Fitting a minibinder to a bacterial diguanylate cyclase

A binding site made mostly of loops, with charged and oily side chains close together, poses an awkward chemical problem. A binder must cover the oily surface while compensating any polar group it pulls out of water. Here the target is a bacterial diguanylate cyclase, and the binder has 75 residues.

Target: MLEVIKKRRACRKFDSRIVEEAKIKEIVEAGLLAPSGMGRQTPVIIAISDKKLRDELSALNRSFMANAPEGVDPFYGAPVVLLVASNKDGISVHDGAATIENMLLEATNQGLASCWIHRAKEEIESPEGRKLLSRTGLNFDDYIGIGHVVIGYPDGYKAPEKKIKDGRAFYM

Starting binder: QDYSYEELAAVLSESSADYEYDEENGEYKILLKKKDGEKLQLPVVAVKVEDVEQLKYWYLEGKGLSHEEIEQVLQ

In silico complex, binder last:
């Protein structure tokens, strides 16, 4: 089994160390290599490393969470956010999930930590999110937000390799 | 009755929570069990199931648990 599949765990505490641009590009490329329905390659990846934009997106993301405490950061301090969106069709969520998983694995391969963060759908649907992301030139009426991969260097304890629950595999 | 995020996260950390899909709104609702086995619906908060893990993390952080302790609980 690939070592990165064993090692990859959600990280919920990142420090502010700068993530090297070359590593970000490798992680994004890994996402772009993910399989897609009929090979259409419909997912897009919006890589955000500008601190002001990253913090504005964090505040917006938090605003869609009912009962979020004041001042919390949904991105756990991670300096880089990779937002995944796809065209609206019946398999867009599957395509986006494959894209995200590839990026999670490649972040681990690059010696980084990552976490899958929700509420990209709300961001892409909102006027505020569309304004924040307007430099992409995308027509957001054609897209659904799938999720984010936040990446950075871990700050503190990293979870051990995952314990697999019994009774989930059947061989016929 | 409205629950604060602290009360909601505490109940989720101490009890089995069931999730019910609300087809009308396209959301999951959390069904909490009281200690006596009676189900309690949360009539005040449409808490999406995808938000629960982050709410638990911040609740435990607010209680003063270290990052390591939180990860042990959430594992």
């Amino acid at each position: 089994m690939l070592e990165v599949i064993k090692k990859r765990r959600a990280c919920r505490k990142f420090d502010s160390r700068i993530v090297e641009e070359a590593k970000i590009k490798e992680i994004v490329e890994a996402g772009l290599l993910a399989p897609s329905g009929m090979g259409r390659q419909t997912p897009v990846i919006i890589a955000i490393s500008d601190k002001k934009l990253r913090d504005e997106l964090s505040a917006l993301n938090r605003s869609f969470m009912a009962n979020a405490p004041e001042g919390v950061d949904p991105f756990y301090g991670a300096p880089v956010v990779l937002l995944v969106a796809s065209n609206k069709d019946g398999i867009s969520v599957h395509d986006g999930a494959a894209t995200i998983e590839n990026m999670l694995l490649e972040a681990t391969n690059q010696g980084l930590a990552s976490c899958w963060i929700h509420r990209a759908k709300e961001e892409i649907e909102s006027p505020e999110g569309r304004k924040l992301l307007s430099r992409t030139g995308l027509n957001f009426d054609d897209y659904i937000g799938i999720g984010h991969v936040v990446i950075g260097y871990p700050d503190g304890y990293k979870a051990p390799e995952k314990k697999i629950k019994d009774g989930r595999a059947f061989y016929m | 009755q409205d629950y604060s995020y602290e009360e909601l996260a505490a109940v989720l950390s101490e009890s089995s929570a069931d999730y019910e899909y609300d087809e009308e709104n396209g959301e999951y609702k959390i069904l909490l069990k009281k200690k006596d086995g009676e189900k309690l619906q949360l009539p005040v908060v449409a808490v999406k199931v995808e938000d629960v893990e982050q709410l638990k993390y911040w609740y435990l952080e607010g209680k003063g648990l270290s990052h390591e302790e939180i990860e042990q609980v959430l594992q």

Every structure and outcome below comes from prediction; nothing has been measured. Each mutant is built on the working design, the best so far, and compared with it. At the outset that is the starting binder, which the modelling cannot place on the target with confidence.

1. Problem: Is predicted binding gained or reduced with E50R and W58L? Solution: Reduced. Both replacements lie in the binder's second helix, where one reverses a charge and the other trades a large aromatic ring for a branched side chain. Neither version docks convincingly, so the cause is unclear.

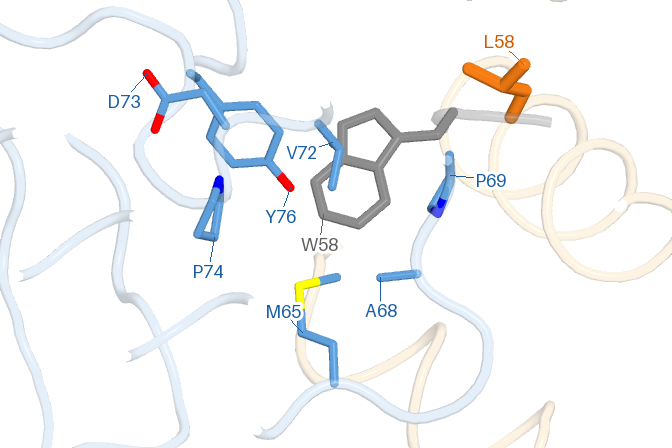
W58L near target Met65, Pro69, Val72 and Tyr76, with the old side chain gray, the new one orange and target residues blue. Here and below, any dashes link polar atoms that lie close in one sampled model; a bond that most other predictions lack is treated as absent in the text.

2. Problem: Are E68L and Q75R an upgrade over the working design? Solution: No, a predicted downgrade. The third helix loses an acid and the chain's end gains a base, making the binder more positive, but no dependable interface emerges.

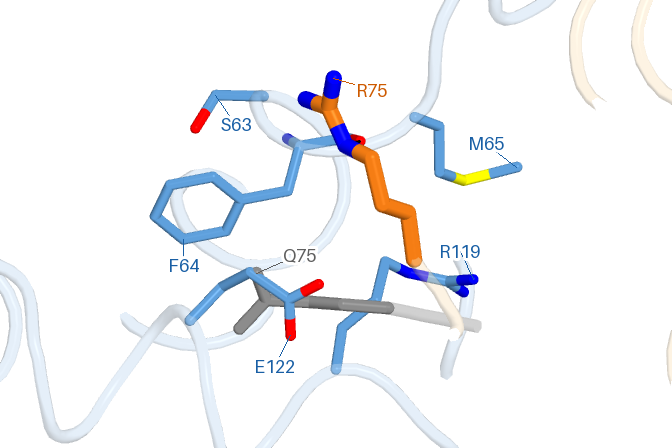
Q75R, with the binders superimposed, near target Phe64, Arg119 and Glu122.

3. Problem: What's the verdict on Y5N, H67W, E68V and Q75M? Solution: Unfavourable, with weaker predicted binding. The first helix loses an aromatic ring, while the third helix and tail become oilier. The placement is too uncertain to single out any replacement.

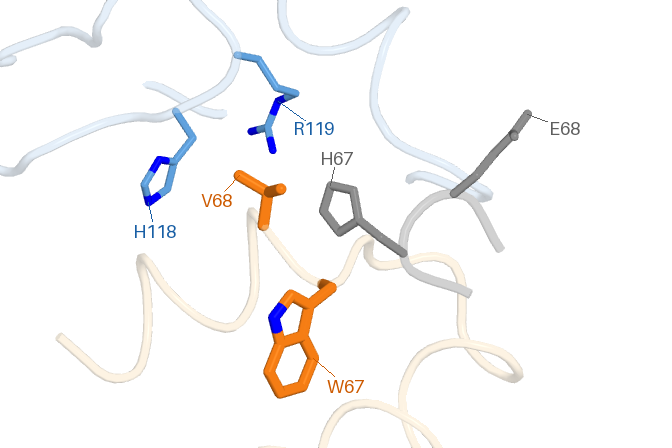
H67W and E68V, with the binders superimposed, near target His118 and Arg119.

4. Problem: Do Q54R and L55F make this a weaker binder? Solution: Yes, it is predicted to be weaker. These neighbours in the second helix both grow, one gaining a charge and the other a ring, and there are no trustworthy contacts to explain the loss.

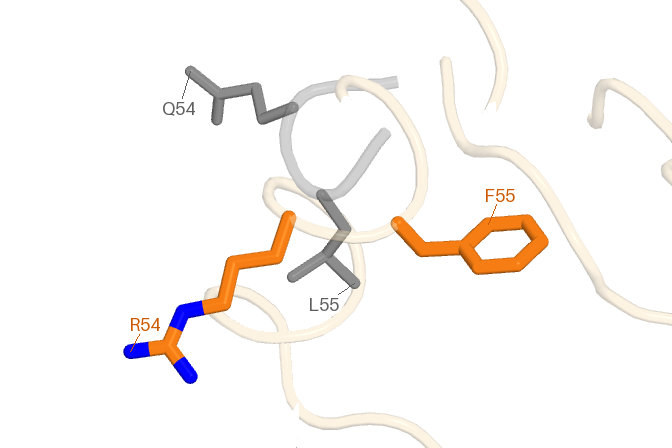
Q54R and L55F, with the binders superimposed and no target residue near enough to draw.

5. Problem: Should L31I, E50D, Q54N and Q72Y count as a gain-of-binding mutant? Solution: No, it loses predicted binding. It alters the branching of a strand residue, shortens two polar side chains in the second helix and adds a ring to the third. Its position on the target stays unresolved.

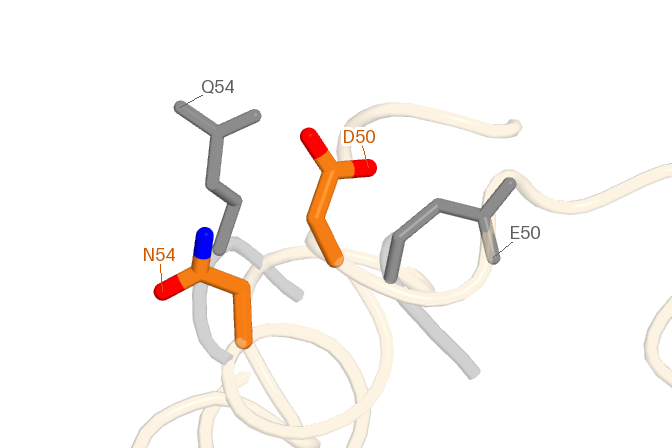
Q54N and E50D, with the binders superimposed and no target residue near enough to draw.

6. Problem: Is binding gained or reduced with E50K and L74F? Solution: Reduced, by prediction. Binder position 50 turns positive and the end of the third helix turns aromatic, again without a credible docking arrangement.

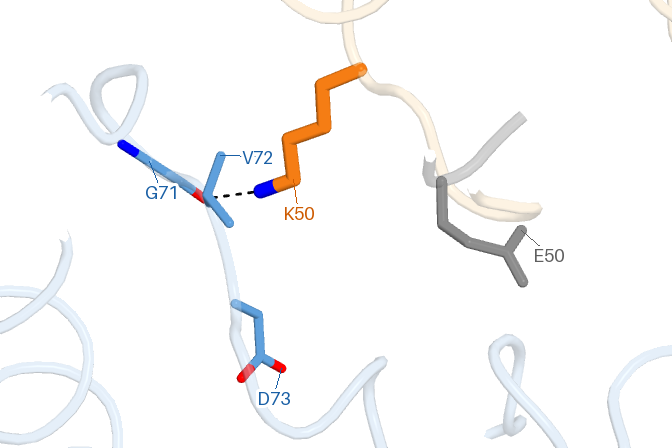
E50K, with the binders superimposed, near target Gly71, Val72 and Asp73.

7. Problem: Are Y3R, Q54W, W58L and Q72M an upgrade? Solution: No, a computed downgrade. The second helix's tryptophan effectively moves back one turn, alongside a new charge near the chain's start and an oilier third helix. No reliable contacts show which matters.

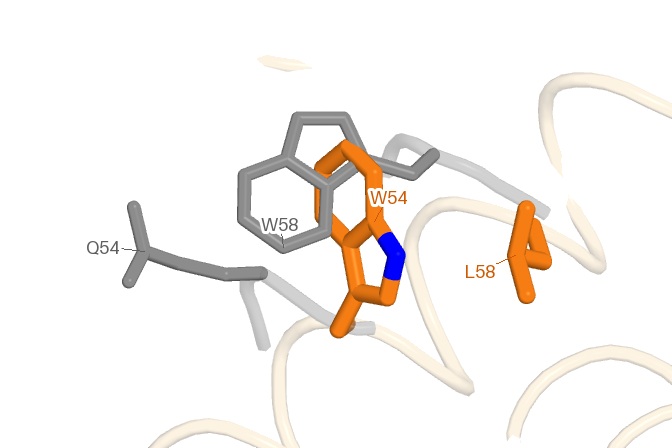
Q54W and W58L, with the binders superimposed and no target residue near enough to draw.

8. Problem: What's the verdict on K48V, D51Y, E71R and Q75T? Solution: Unfavourable, as modelled binding weakens. Two charges disappear around the start of the second helix, one reverses in the third, and the last residue shrinks. The complex is too ill-defined to say why this hurts.

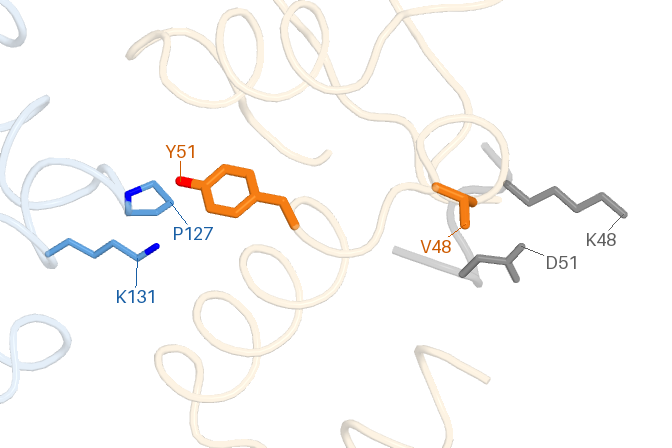
D51Y and K48V, with the binders superimposed, near target Pro127 and Lys131.

9. Problem: Do A46S, K48H, E50L and E71Q weaken the binder? Solution: Yes, in the prediction. The loop before the second helix gains a hydroxyl, and three charged side chains become largely neutral. The binder still finds no definite seat.

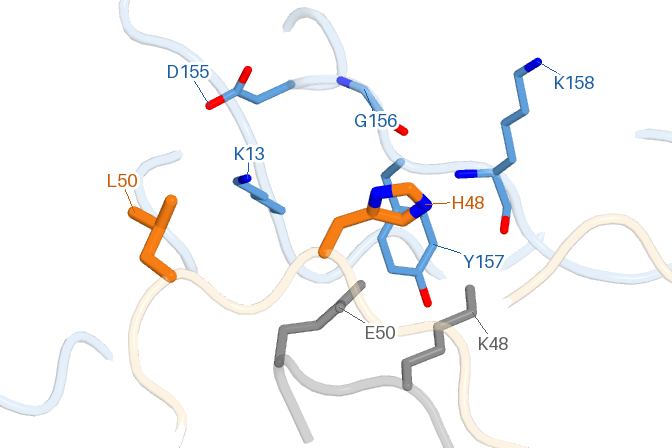
K48H and E50L, with the binders superimposed, near target Lys13, Asp155 and Tyr157.

10. Problem: Should Q54Y, H67M, Q72V and Q75Y count as a gain of binding? Solution: No, predicted binding falls. Four polar residues from the second helix onward turn aromatic or oily, yet the extra hydrophobic surface brings no well-defined interface. The starting binder remains the working design.

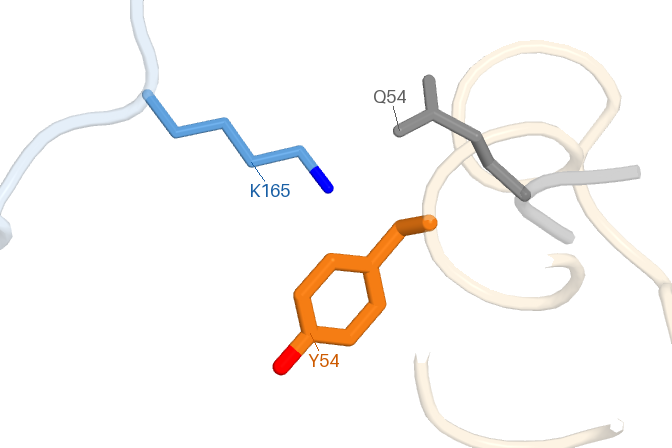
Q54Y, with the binders superimposed, near target Lys165.

11. Problem: Is binding gained or reduced with V47E and W58F? Solution: Gained, by a large predicted margin, and the binder now docks with confidence. Its loop residue Glu47 rests against target Ala66. Phe58, on its second helix, nestles among target Met65, Pro69, Val72, Pro74 and Tyr76. A compact, nonpolar ring plausibly suits this oily patch better than the larger tryptophan, though the two replacements arrive together and neither can claim the credit alone. Both are carried forward in the new working design.

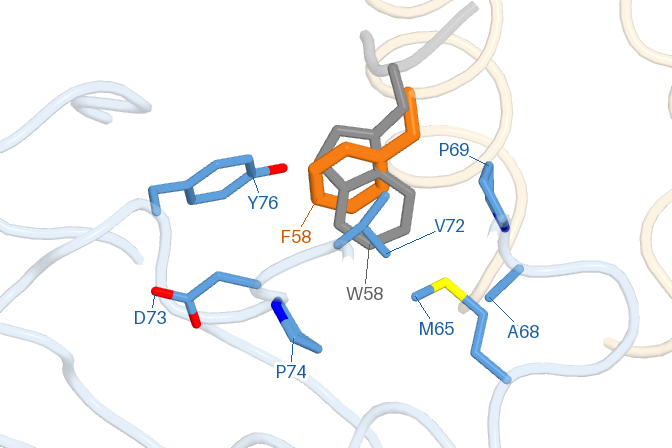
W58F among target Met65, Pro69, Val72, Pro74 and Tyr76.

12. Problem: Are D51E and Q54S an upgrade over the working design? Solution: No, a large predicted downgrade. In the second helix, Glu51 keeps the aspartate's contact with target Met65 and its salt bridge to Arg119, and now also leans on that arginine. Binder Gln54 packs against target Pro74 and Tyr76 and hydrogen-bonds to Tyr76, Arg119 and the Pro74 backbone, whereas Ser54 only grazes Met65, Tyr76 and Arg119. Elsewhere, binder Phe58 picks up target Asp73, but binder Lys48 loses its hydrogen bond to the target's Phe64 backbone. Serine is probably too short to sustain glutamine's network, although its effect is not isolated.

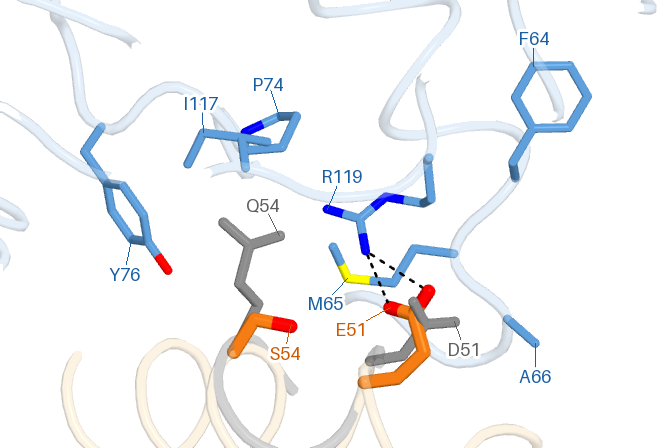
Q54S and D51E near target Met65, Pro74, Tyr76 and Arg119.

13. Problem: What's the verdict on K48A, E50D, Q54F and E71Q? Solution: Very unfavourable, with far weaker predicted binding and no reliable placement. In the working design, Lys48 pairs with target Glu122 and bonds to the Phe64 backbone, while Glu50 lies against target His118. Binder Glu71 forms a salt bridge with target Arg12, and both packs on and hydrogen-bonds to Tyr157. The mutant removes the charges behind two salt bridges, shortens position 50 and swaps Gln54's amide for a ring that cannot make the same hydrogen bonds. Any of these could contribute.

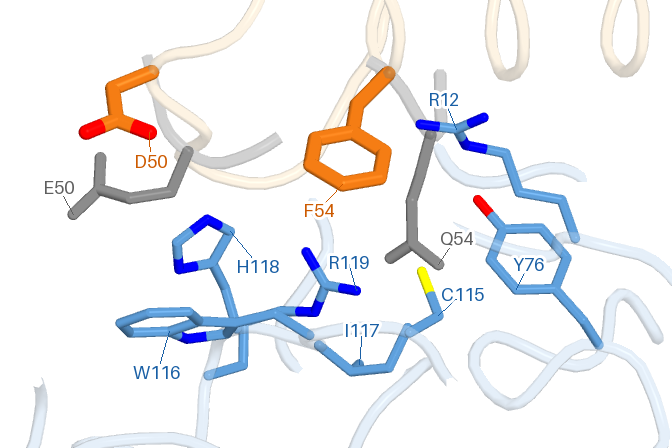
Q54F and E50D, with the binders superimposed, near target Arg12, Tyr76, His118 and Arg119.

14. Problem: Do E50R and E71K make this a weaker binder? Solution: Yes, far weaker by prediction, and the docking becomes uncertain. The glutamates beside target His118 and Arg12 both give way to positive side chains. Binder Lys71 would face an arginine where there had been a salt bridge, so repulsion is a reasonable suspect, though Arg50 may share the blame.

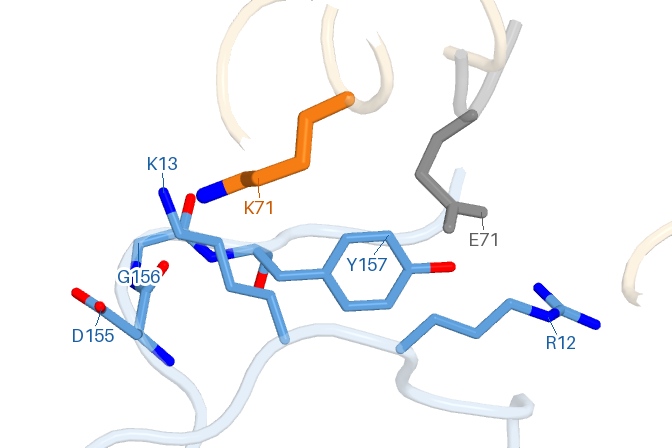
E71K, with the binders superimposed, near target Arg12, Lys13 and Tyr157.

15. Problem: Should F58I and E71I count as a gain of binding? Solution: No, this mutant loses a great deal of predicted binding. Binder Ile58 still touches target Met65, Pro69 and Val72, but misses Pro74 and Tyr76, which phenylalanine reaches. Binder Ile71 lies against target Tyr157 and Pro160, without the glutamate's salt bridge or hydrogen bond. Oily contact alone seems a poor substitute for the ring's reach and the acid's pairing, though the two costs cannot be separated.

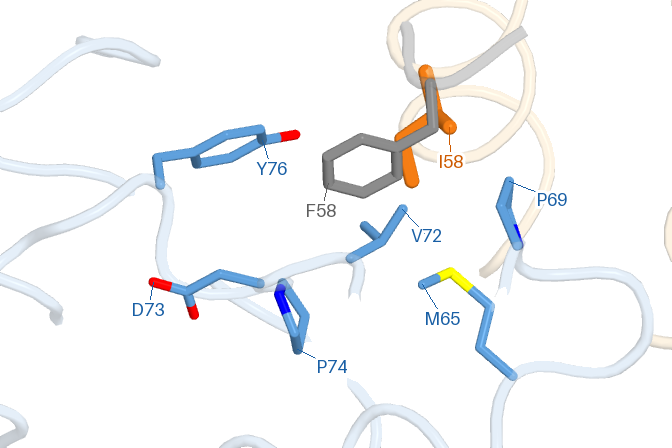
F58I among target Met65, Pro69, Val72, Pro74 and Tyr76.

16. Problem: Is binding gained or reduced with V45T, K56M, G62E and E71D? Solution: Gained, in the prediction. Binder Thr45, in a loop, keeps valine's hydrogen bond to target Asn67, which uses the binder's backbone. Positions 56 and 62 in the second helix have no lasting target contact before or after. The shorter Asp71 preserves the salt bridge to target Arg12 and both interactions with Tyr157, and binder Glu68 now packs against that tyrosine too. This may reflect a snugger third helix, but the contacts explain little of the gain. All four replacements are kept.

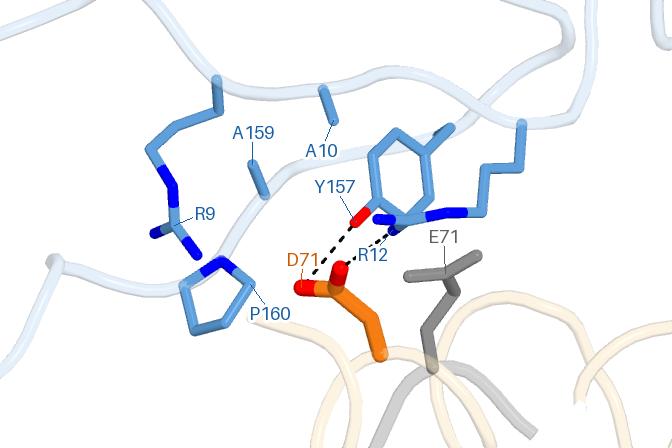
E71D near target Arg12, Tyr157 and Pro160.

That mutant is the best overall. It carries V45T, V47E, K56M, W58F, G62E and E71D, has a confidently modelled interface, and is predicted to bind far better than the starting design.

Final binder: QDYSYEELAAVLSESSADYEYDEENGEYKILLKKKDGEKLQLPVTAEKVEDVEQLMYFYLEEKGLSHEEIDQVLQ

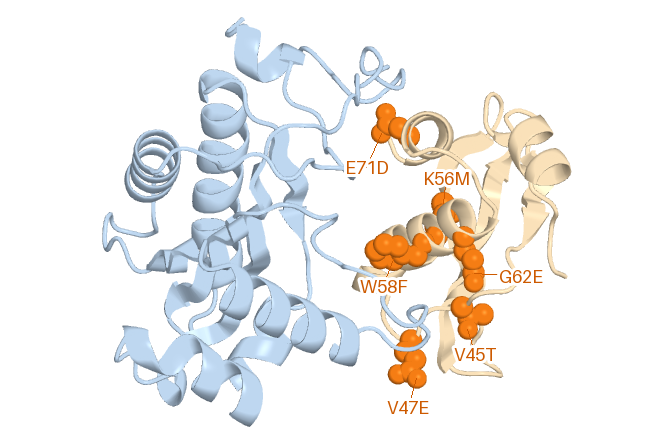
The final complex, with the target pale blue, the binder pale orange and side chains that differ from the start as orange spheres.

What does this target want? The predictions favor a second helix with phenylalanine at 58, spanning the target's oily patch from Met65 to Tyr76, and leucine at 55 against target Met65, Asn67 and Ala68. They favor glutamine at 54, whose amide reaches target Tyr76, Arg119 and the Pro74 backbone.

Around that core, the favored design matches charges. Binder Asp51 meets target Arg119, binder Lys48 meets target Glu122, and binder Glu53 and an acid at 71, whether aspartate or glutamate, meet target Arg12. Binder Tyr57 and Leu74 also pack on Arg12, while His67 and Glu68 flank target Tyr157. Binder Glu47 and Glu50 rest on target Ala66 and His118, and the backbone at 45 bonds to target Asn67.

The predictions argue against neutral or positive residues at 71, a base at 50, losing Lys48, giving up Gln54, and aliphatic side chains at 58. Since every mutant combines several replacements, these preferences are inferences, firmest where the modelled contacts support them.